# Substitutions in an antibody Fv modelled against a DUF192 protein

The target, a DUF192 domain-containing protein from Pseudomonadota, had the sequence: MRCLLKYSLISLLALVLSQHSYAFEREAIRLDTAKGSITIEVELAITPAERKQGLMGRDDFGPGDAMLFIYPGEQRLSFWMKGTPVSLDIIFFDGEGAWLNTAYGTIPFSLDSYSSVAPGRYVLEVVAGEAKRLGIGEGTLLLGKAGP

The starting antibody Fv was: VH: EVQLQQSGPELVQPGASVKISCKTSGYTFTDYYMHWVKQSHGKSLEWIGGINPGSGGTSYKQSFKDKATLTVDKSSSTAYMELNSLTSEDSAVYYCATYLFAYWGQGTLVTVSA VL: DILLTQSPAILSVSPGERVSFSCRASQSRSKNLHWFQQRINGSPRLLIEYVSKLVSGIPSRFSGSGSGTDFTLTINSVESEDIADYYCQQLSYKSFTFGSGTKLEIK

Predicted starting complex, target first:
């Protein structure tokens, strides 16, 4: 099953951009990576509207920033860079939080598909180069909320 | 060690086409965009476009959209750029670059003689 | 498209001096600005990512700073091996734009 979200995005983009500013909830999350356990602060994209907005228009997104997309269940995921002005690493995880694949250094504004290689549930977006620097890749496990 | 090895210099006539290769080793070829960059003599660097070797998806700077064609051969971990309808303005050194521009080929000189 | 203007076009300094390279963007941009070194007959070499993050293996005499439209690469104490052209690059917007370049010469 293919995610068709990107094909309907154009008609909804005009509505979203003209009507609302988005504020995303923030959360600290933990990952086990090749460089050890790390904690990162993410903006959460959980609702369909938040996931559709994503990082569109985010000229200010830089190192140390991250967005975590959370789907209600596993599905084949297809992402694009529509309206997205900075190059990203797009990191796909399955429903158990296991790393599936990473699309490194995406092209700003590209309408090409960046897809998960198997059904995924979580997607982490960071600026290009951050996945490598943080050690996020094969064997990485997304653990969820970081707690004191 | 990551290495990008480009094909040798090309001397070509106006109107011809040329295909430059970039053979890679030392990293996972399909993980990173392969980018191509033009540098005319004594001038700055100009991004031509990039290809995702995993998907085959391409993106081009608008001015190169009808000039360059990017392809890959996953089995040989090799990227290619074909330049068509060559003119003297296409004379330049052409680089491939990958791993988010951390690694570059040695450059391929293309000379379009009148 | 975004223009990245580097000034001056040529810097001439003595060994051991501090030197700064300027990069100005035609519009305010994100912190996805990077710096490259290109020695004569060489390929570009990535020095700085994201304005100020030194790439592994690059000498600590190199540093970067800036925000908005104004960005700076600094070499605290120039060495003869630093003779090169220096370019800024933006990894945002529709194309990965490179700056006009600054040539560093050693007296």

The site consisted largely of loops. The heavy chain faced target Y104, G105, I107, Y114, A128 and K132, and the light chain faced target D59, P63, V127 and the stretches P85–S87 and P108–F109. Numbering runs sequentially along each chain and follows no antibody scheme.

All structures and binding outcomes here were predicted by computer, not measured. Each step was made on, and compared with, the best design so far, called the parent sequence.

## 1. Light-chain E49→Q

Light-chain E49, a framework residue, had no lasting contact with the target. E49→Q amounted to a predicted downgrade to binding and was discarded. Glutamine made no steady contact either, but the hydrogen bonds from heavy-chain Y99 to target K132 and from light-chain Y93 to target P85 disappeared as other contacts formed. Removing the charge may have acted indirectly.

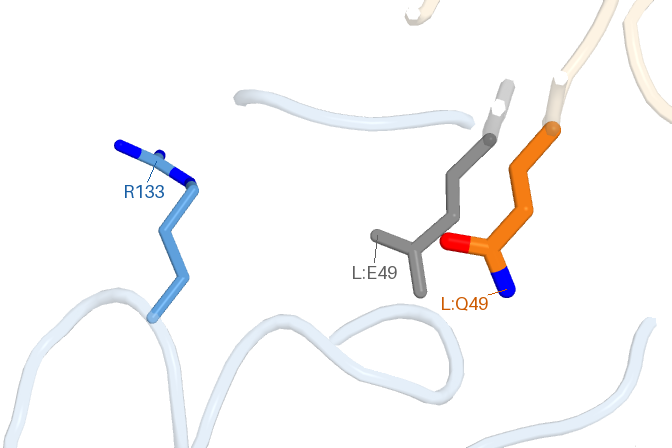
Light-chain E49→Q is shown with target R133, with the old side chain gray, the new one orange and target residues blue. Each close-up shows one of several predicted models, with close polar atoms joined by dashes; only those that persist from model to model count as bonds in the text.

## 2. Heavy-chain L100→I

Heavy-chain L100, in CDR-H3, lay against target G105 and A128. Provided isoleucine was present, the binder's hold was predicted to tighten, and L100→I entered the parent sequence. I100 kept the same partners, while light-chain Y50 gained packing against target A128. Branching closer to the backbone may have suited these small residues better.

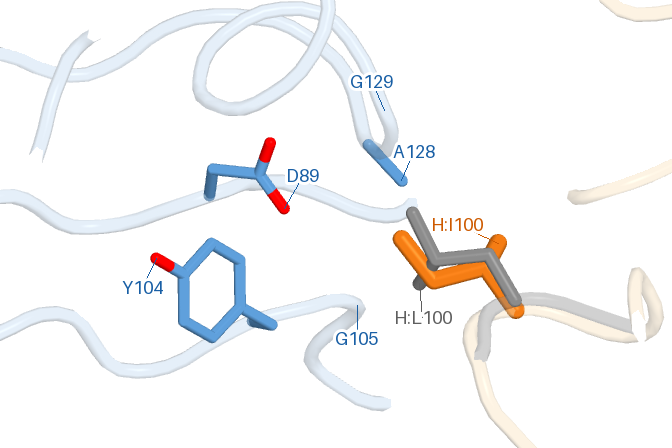
Heavy-chain L100→I is shown with target D89, Y104, G105, A128 and G129.

## 3. Heavy-chain Y33→P

Heavy-chain Y33, in CDR-H1, rested on target I107 and Y114 and hydrogen-bonded to target D112 and Y114. For the modelled complex, Y33→P was an affinity-neutral change, and it was not retained. Proline gave up those hydrogen bonds and sat against target G105 and I107. Its compact, rigid ring may have compensated for the lost polar contacts.

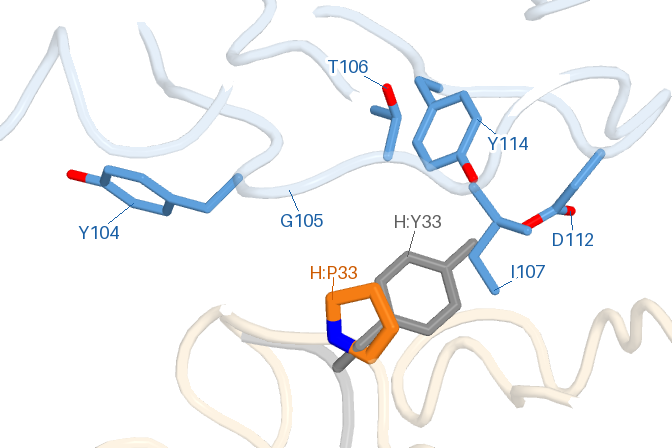
Heavy-chain Y33→P is shown with target G105, I107, D112 and Y114.

## 4. Heavy-chain Y32→H + S55→K + light-chain R29→Y + S92→D

Heavy-chain Y32 touched target Y104, and heavy-chain S55 hydrogen-bonded to target D112. Light-chain R29 grazed target D59 and D60, and light-chain S92 met target V86. Applied together, the substitutions were predicted to be highly detrimental to binding and were dropped. The variant could not be placed reliably on the target, so its contacts were unknown. An aspartate beside hydrophobic target V86 was one possible liability, but no substitution could be singled out.

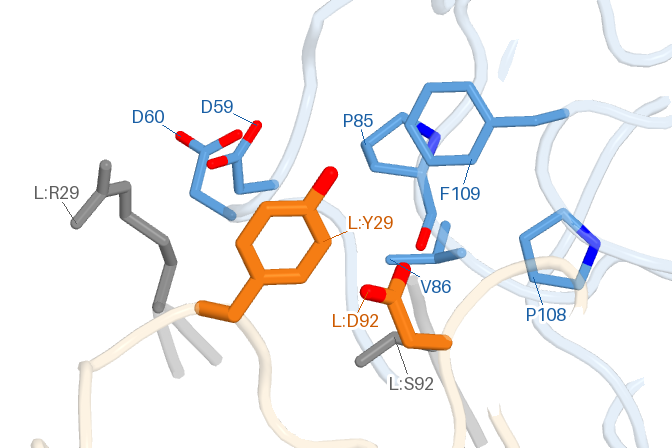
Light-chain S92→D + R29→Y, laid onto the earlier design's pose, are shown with target D59, D60, P85 and V86.

## 5. Light-chain Y93→F

Light-chain Y93, in CDR-L3, leaned on target P85 and shared a backbone hydrogen bond with it. After Y93→F, the modelled binder held on far more loosely than the parent sequence, which was kept. F93 only brushed target F109, and the backbone bonds to target P85 and, from light-chain L91, to target S87 were gone. The loop apparently sat differently, though why losing a hydroxyl cost so much was unclear.

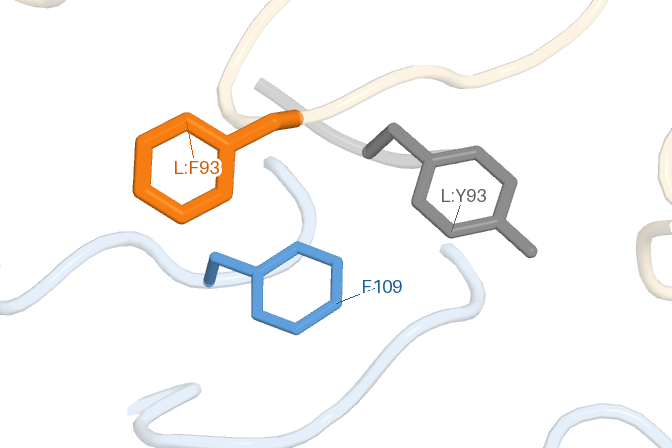
Light-chain Y93→F is shown with target F109, with the old binder laid onto the new pose.

## 6. Heavy-chain Y33→P + light-chain N32→H + S92→L + K94→P

Heavy-chain Y33 engaged target I107, D112 and Y114. Light-chain N32 and S92 both touched target V86, and light-chain K94 skimmed target F109. The combination improved predicted binding and became the parent sequence.

Heavy-chain P33 again met target G105 and I107. In the light chain, H32 added a hydrogen bond to the backbone of target F61, L92 reached target D59 as well as V86, and P94 found no regular partner. Since Y33→P alone had been neutral, the gain probably involved the light-chain substitutions, whose contributions were not separated.

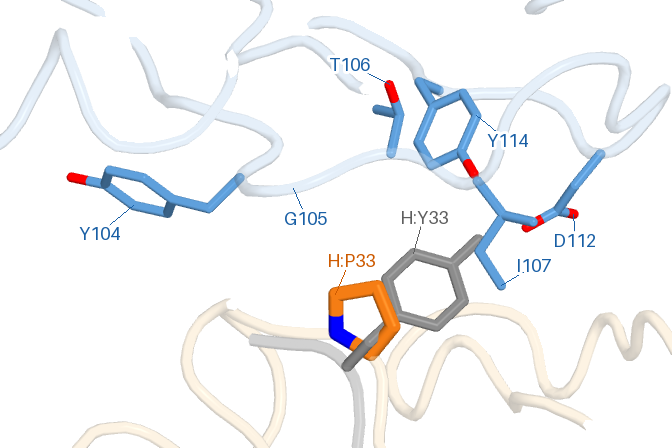
Heavy-chain Y33→P is shown with target Y104, G105, I107, D112 and Y114.

## 7. Heavy-chain Y32→L

Heavy-chain Y32 lay against target Y104. Y32→L could be regarded as neutral for predicted binding and was not adopted. Leucine preserved the contact, suggesting that an aromatic ring was not required. Nearby, heavy-chain Y99 gained contacts with target D89 and Y104, while heavy-chain P33 and I100 lost some packing.

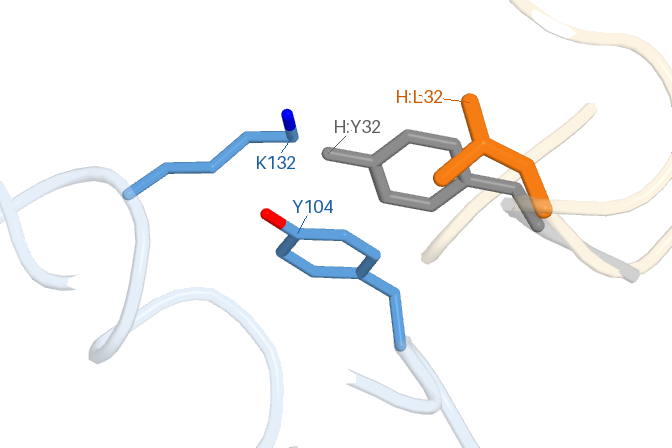
Heavy-chain Y32→L is shown with target Y104 and K132.

## 8. Heavy-chain Y32→F

The same heavy-chain tyrosine, beside target Y104, was next replaced by phenylalanine. With Y32→F present, the binder's grip was expected to hold steady, and the parent sequence stood. F32 also rested on target Y104. As with leucine, nonpolar surface seemed sufficient and the hydroxyl dispensable.

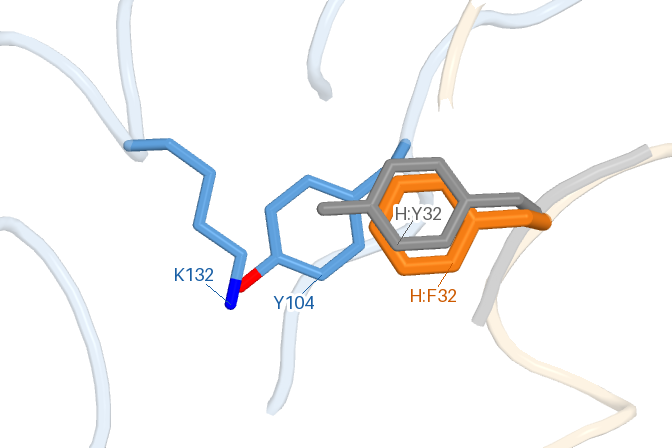
Heavy-chain Y32→F is shown with target Y104 and K132.

## 9. Light-chain Y93→G

Light-chain Y93 now contacted target P85, P108 and F109, and had its backbone hydrogen bond to target P85. For the computed complex, Y93→G was an affinity-enhancing change, and it was carried forward. Glycine retained the backbone bond, while light-chain L92 shifted from target V86 to P85 and light-chain P94 gained target F109. Removing the ring plausibly let these neighbours settle against the target.

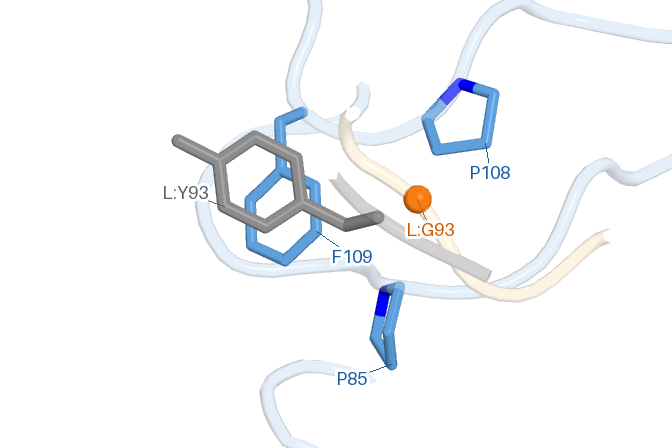
Light-chain Y93→G is shown with target P85, P108 and F109.

## 10. Light-chain S30→R

Light-chain S30, in CDR-L1, made only glancing contact with target D59 and D60. Applied to this binder, S30→R was predicted to be neutral and was set aside. Arginine lay along both aspartates and formed a salt bridge with target D59. Such a pair may gain little once the costs of shedding water and ordering a long side chain are paid.

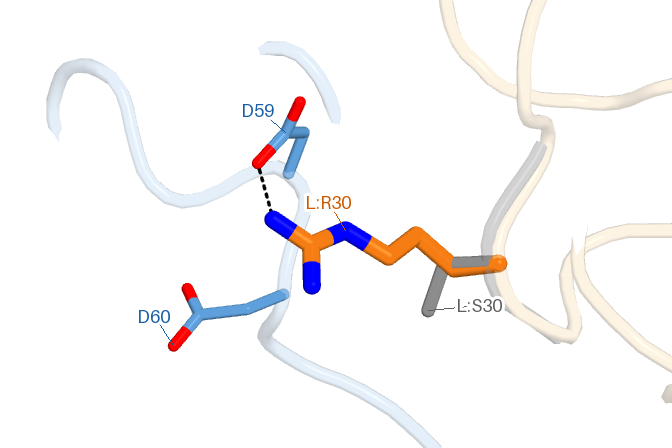
Light-chain S30→R is shown with target D59 and D60.

## 11. Light-chain R29→V + S30→G + H32→N + K53→R

In the light chain, R29 had no persistent partner, S30 grazed target D59 and D60, and H32 touched target V86 and bonded to the target F61 backbone. Light-chain K53 met target P63, close to the like-charged target R133. After these substitutions, the modelled binder held on about as tightly as the parent sequence, which remained unchanged.

V29 and N32 touched the target only lightly, G30 had no steady contact, and the bond to target F61 was lost. R53 formed a salt bridge with target E130 but stayed near target R133. Gains and losses may have cancelled.

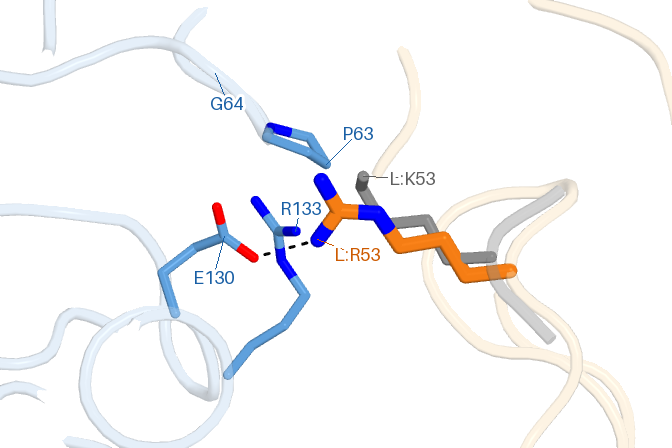
Light-chain K53→R is shown with target P63, E130 and R133.

## 12. Light-chain G93→F

Light-chain G93 engaged target P85 through its backbone alone. G93→F weakened predicted binding and was rejected. Phenylalanine kept the hydrogen bond and reached target I107, P108 and F109, but light-chain P94 lost target F109. The ring probably competed with its neighbour, so the added contacts brought no benefit.

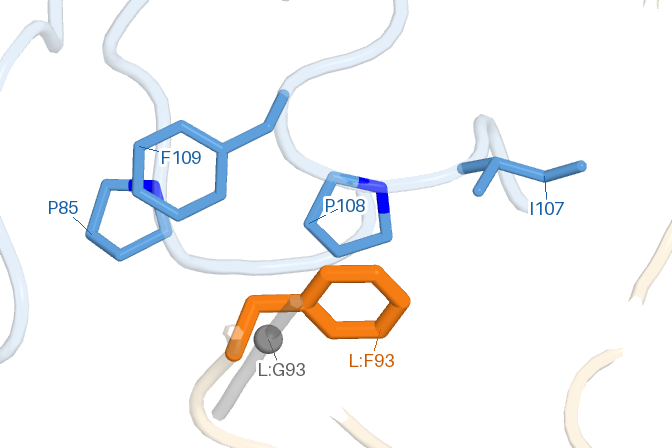
Light-chain G93→F is shown with target P85, I107, P108 and F109.

## 13. Heavy-chain P33→L

Heavy-chain P33 sat against target G105 and I107. P33→L represented a large predicted downgrade to binding, so proline stayed. Leucine touched target I107 but no longer G105. Size alone could not explain this, because the larger tyrosine had earlier matched proline. Leucine perhaps offered neither proline's close, rigid fit nor tyrosine's hydrogen bonds.

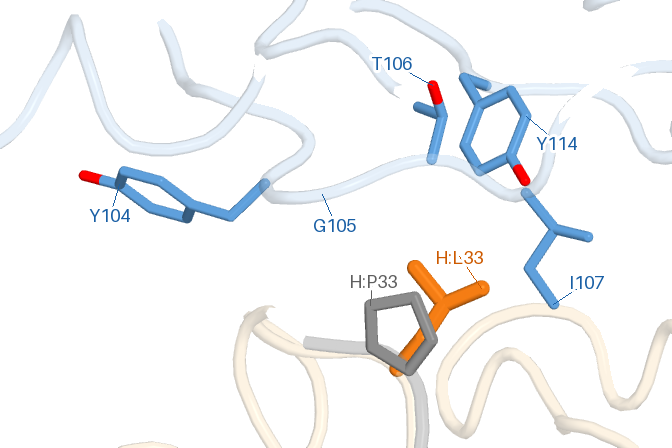
Heavy-chain P33→L is shown with target G105, I107 and Y114.

## 14. Light-chain Y50→N

Light-chain Y50, in CDR-L2, covered target P63 and V127 and hydrogen-bonded to the backbone of target A128. With Y50→N in place, the binder's hold was predicted to loosen sharply, and the variant was discarded. Asparagine reached only target P63. The short, polar side chain was probably a poor match for this hydrophobic patch.

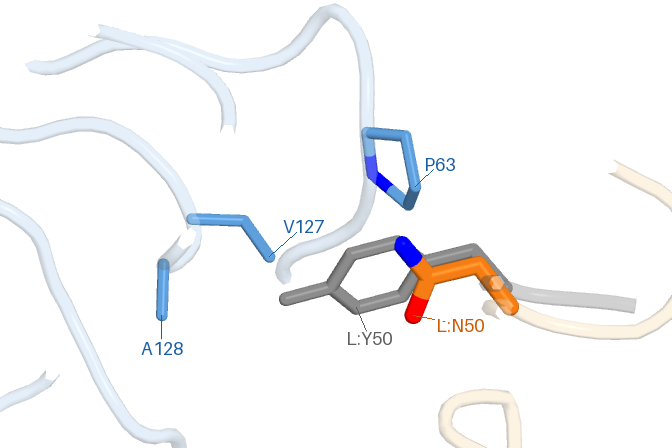
Light-chain Y50→N is shown with target P63, V127 and A128.

## 15. Light-chain Y50→F

This step again replaced light-chain Y50, the partner of target P63, V127 and A128. In the modelled complex, Y50→F was affinity-neutral, and tyrosine was kept. Phenylalanine still covered target P63 and V127, without the hydrogen bond to A128. Set beside the asparagine result, this suggested that the ring mattered much more than the hydroxyl.

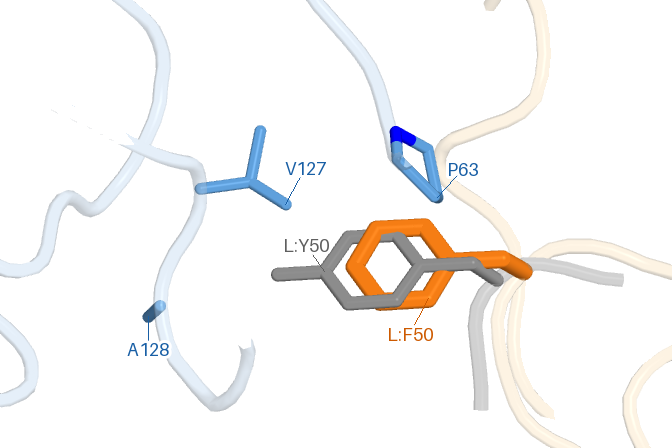
Light-chain Y50→F is shown with target P63, V127 and A128.

## 16. Heavy-chain S59→R + I100→E + light-chain S30→V + G93→R

Heavy-chain S59 skimmed target I107 and S110, and heavy-chain I100 lay against target G105 and A128. Light-chain S30 grazed target D59 and D60, and light-chain G93 bonded to target P85. Applied together, the substitutions were predicted to be severely detrimental to binding, and none was retained.

Heavy-chain R59 met target I107, and light-chain V30 had no lasting contact. Light-chain R93 traded the backbone bond for a salt bridge with target D59. Heavy-chain E100 hydrogen-bonded to the target G105 backbone but brought negative charge near target D89. That repulsion and the lost bond to P85 were plausible causes, although neither was tested alone.

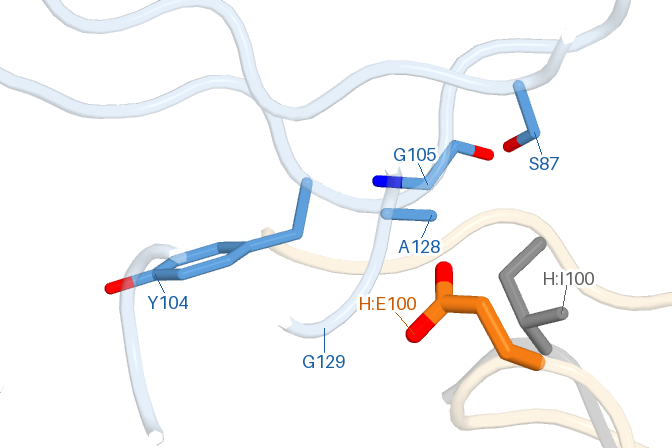
Heavy-chain I100→E is shown with target S87, Y104, G105, A128 and G129.

## 17. Heavy-chain T58→A + A102→I + light-chain K53→N + V55→A

Only light-chain K53 had a steady contact, lying on target P63 near target R133. After these substitutions, the binder was predicted to hold on more tightly than the parent sequence, and all were adopted.

Light-chain N53 merely brushed target P63 and removed the like-charge pairing, while the other new residues remained without regular partners. Heavy-chain Y99 gained a hydrogen bond to target D89 and packing against D89 and Y104, though similar contacts had appeared without benefit in step 7. Relief of repulsion may have helped, but no substitution could be credited individually.

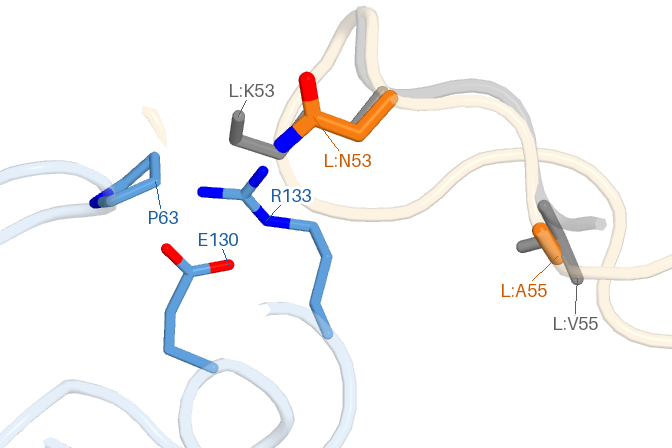
Light-chain K53→N + V55→A are shown with target P63, E130 and R133.

## The resulting design and the target's preferences

The best design carried the substitutions of steps 2, 6, 9 and 17. Its interface was modelled with confidence, and its predicted binding was far better than that of the starting Fv.

Its sequence was: VH: EVQLQQSGPELVQPGASVKISCKTSGYTFTDYPMHWVKQSHGKSLEWIGGINPGSGGASYKQSFKDKATLTVDKSSSTAYMELNSLTSEDSAVYYCATYIFIYWGQGTLVTVSA VL: DILLTQSPAILSVSPGERVSFSCRASQSRSKHLHWFQQRINGSPRLLIEYVSNLASGIPSRFSGSGSGTDFTLTINSVESEDIADYYCQQLLGPSFTFGSGTKLEIK

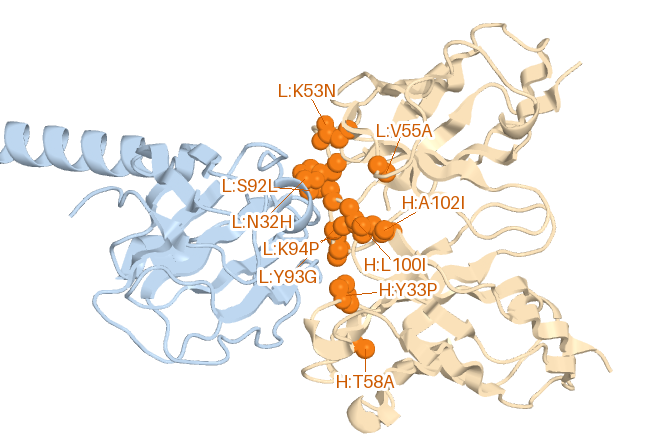
The whole final complex is shown with the target pale blue, the binder pale orange and the side chains that differ from the start as orange spheres.

In the heavy chain, the predictions favored isoleucine at position 100, beside target A128, and proline at 33, against target G105 and I107, where tyrosine had also served. Position 32 accepted tyrosine, phenylalanine or leucine against target Y104. Heavy-chain Y99, never varied, spanned target D89, Y104, G129 and K132 in the final model.

In the light chain, they favored an aromatic ring at position 50, over target P63 and V127, and glycine at 93, bonded to the target P85 backbone and flanked by L92 and P94. Light-chain H32 and an uncharged residue at 53 were supported only as parts of combinations.

The predictions argued against leucine at heavy-chain 33, asparagine at light-chain 50, phenylalanine at light-chain 93 and glutamine at light-chain 49, and more tentatively against an acidic residue near target D89. Variants with new salt bridges to target D59 or E130 brought no gain. Overall, the modelled target favored well-fitted nonpolar side chains and backbone hydrogen bonding over added charge.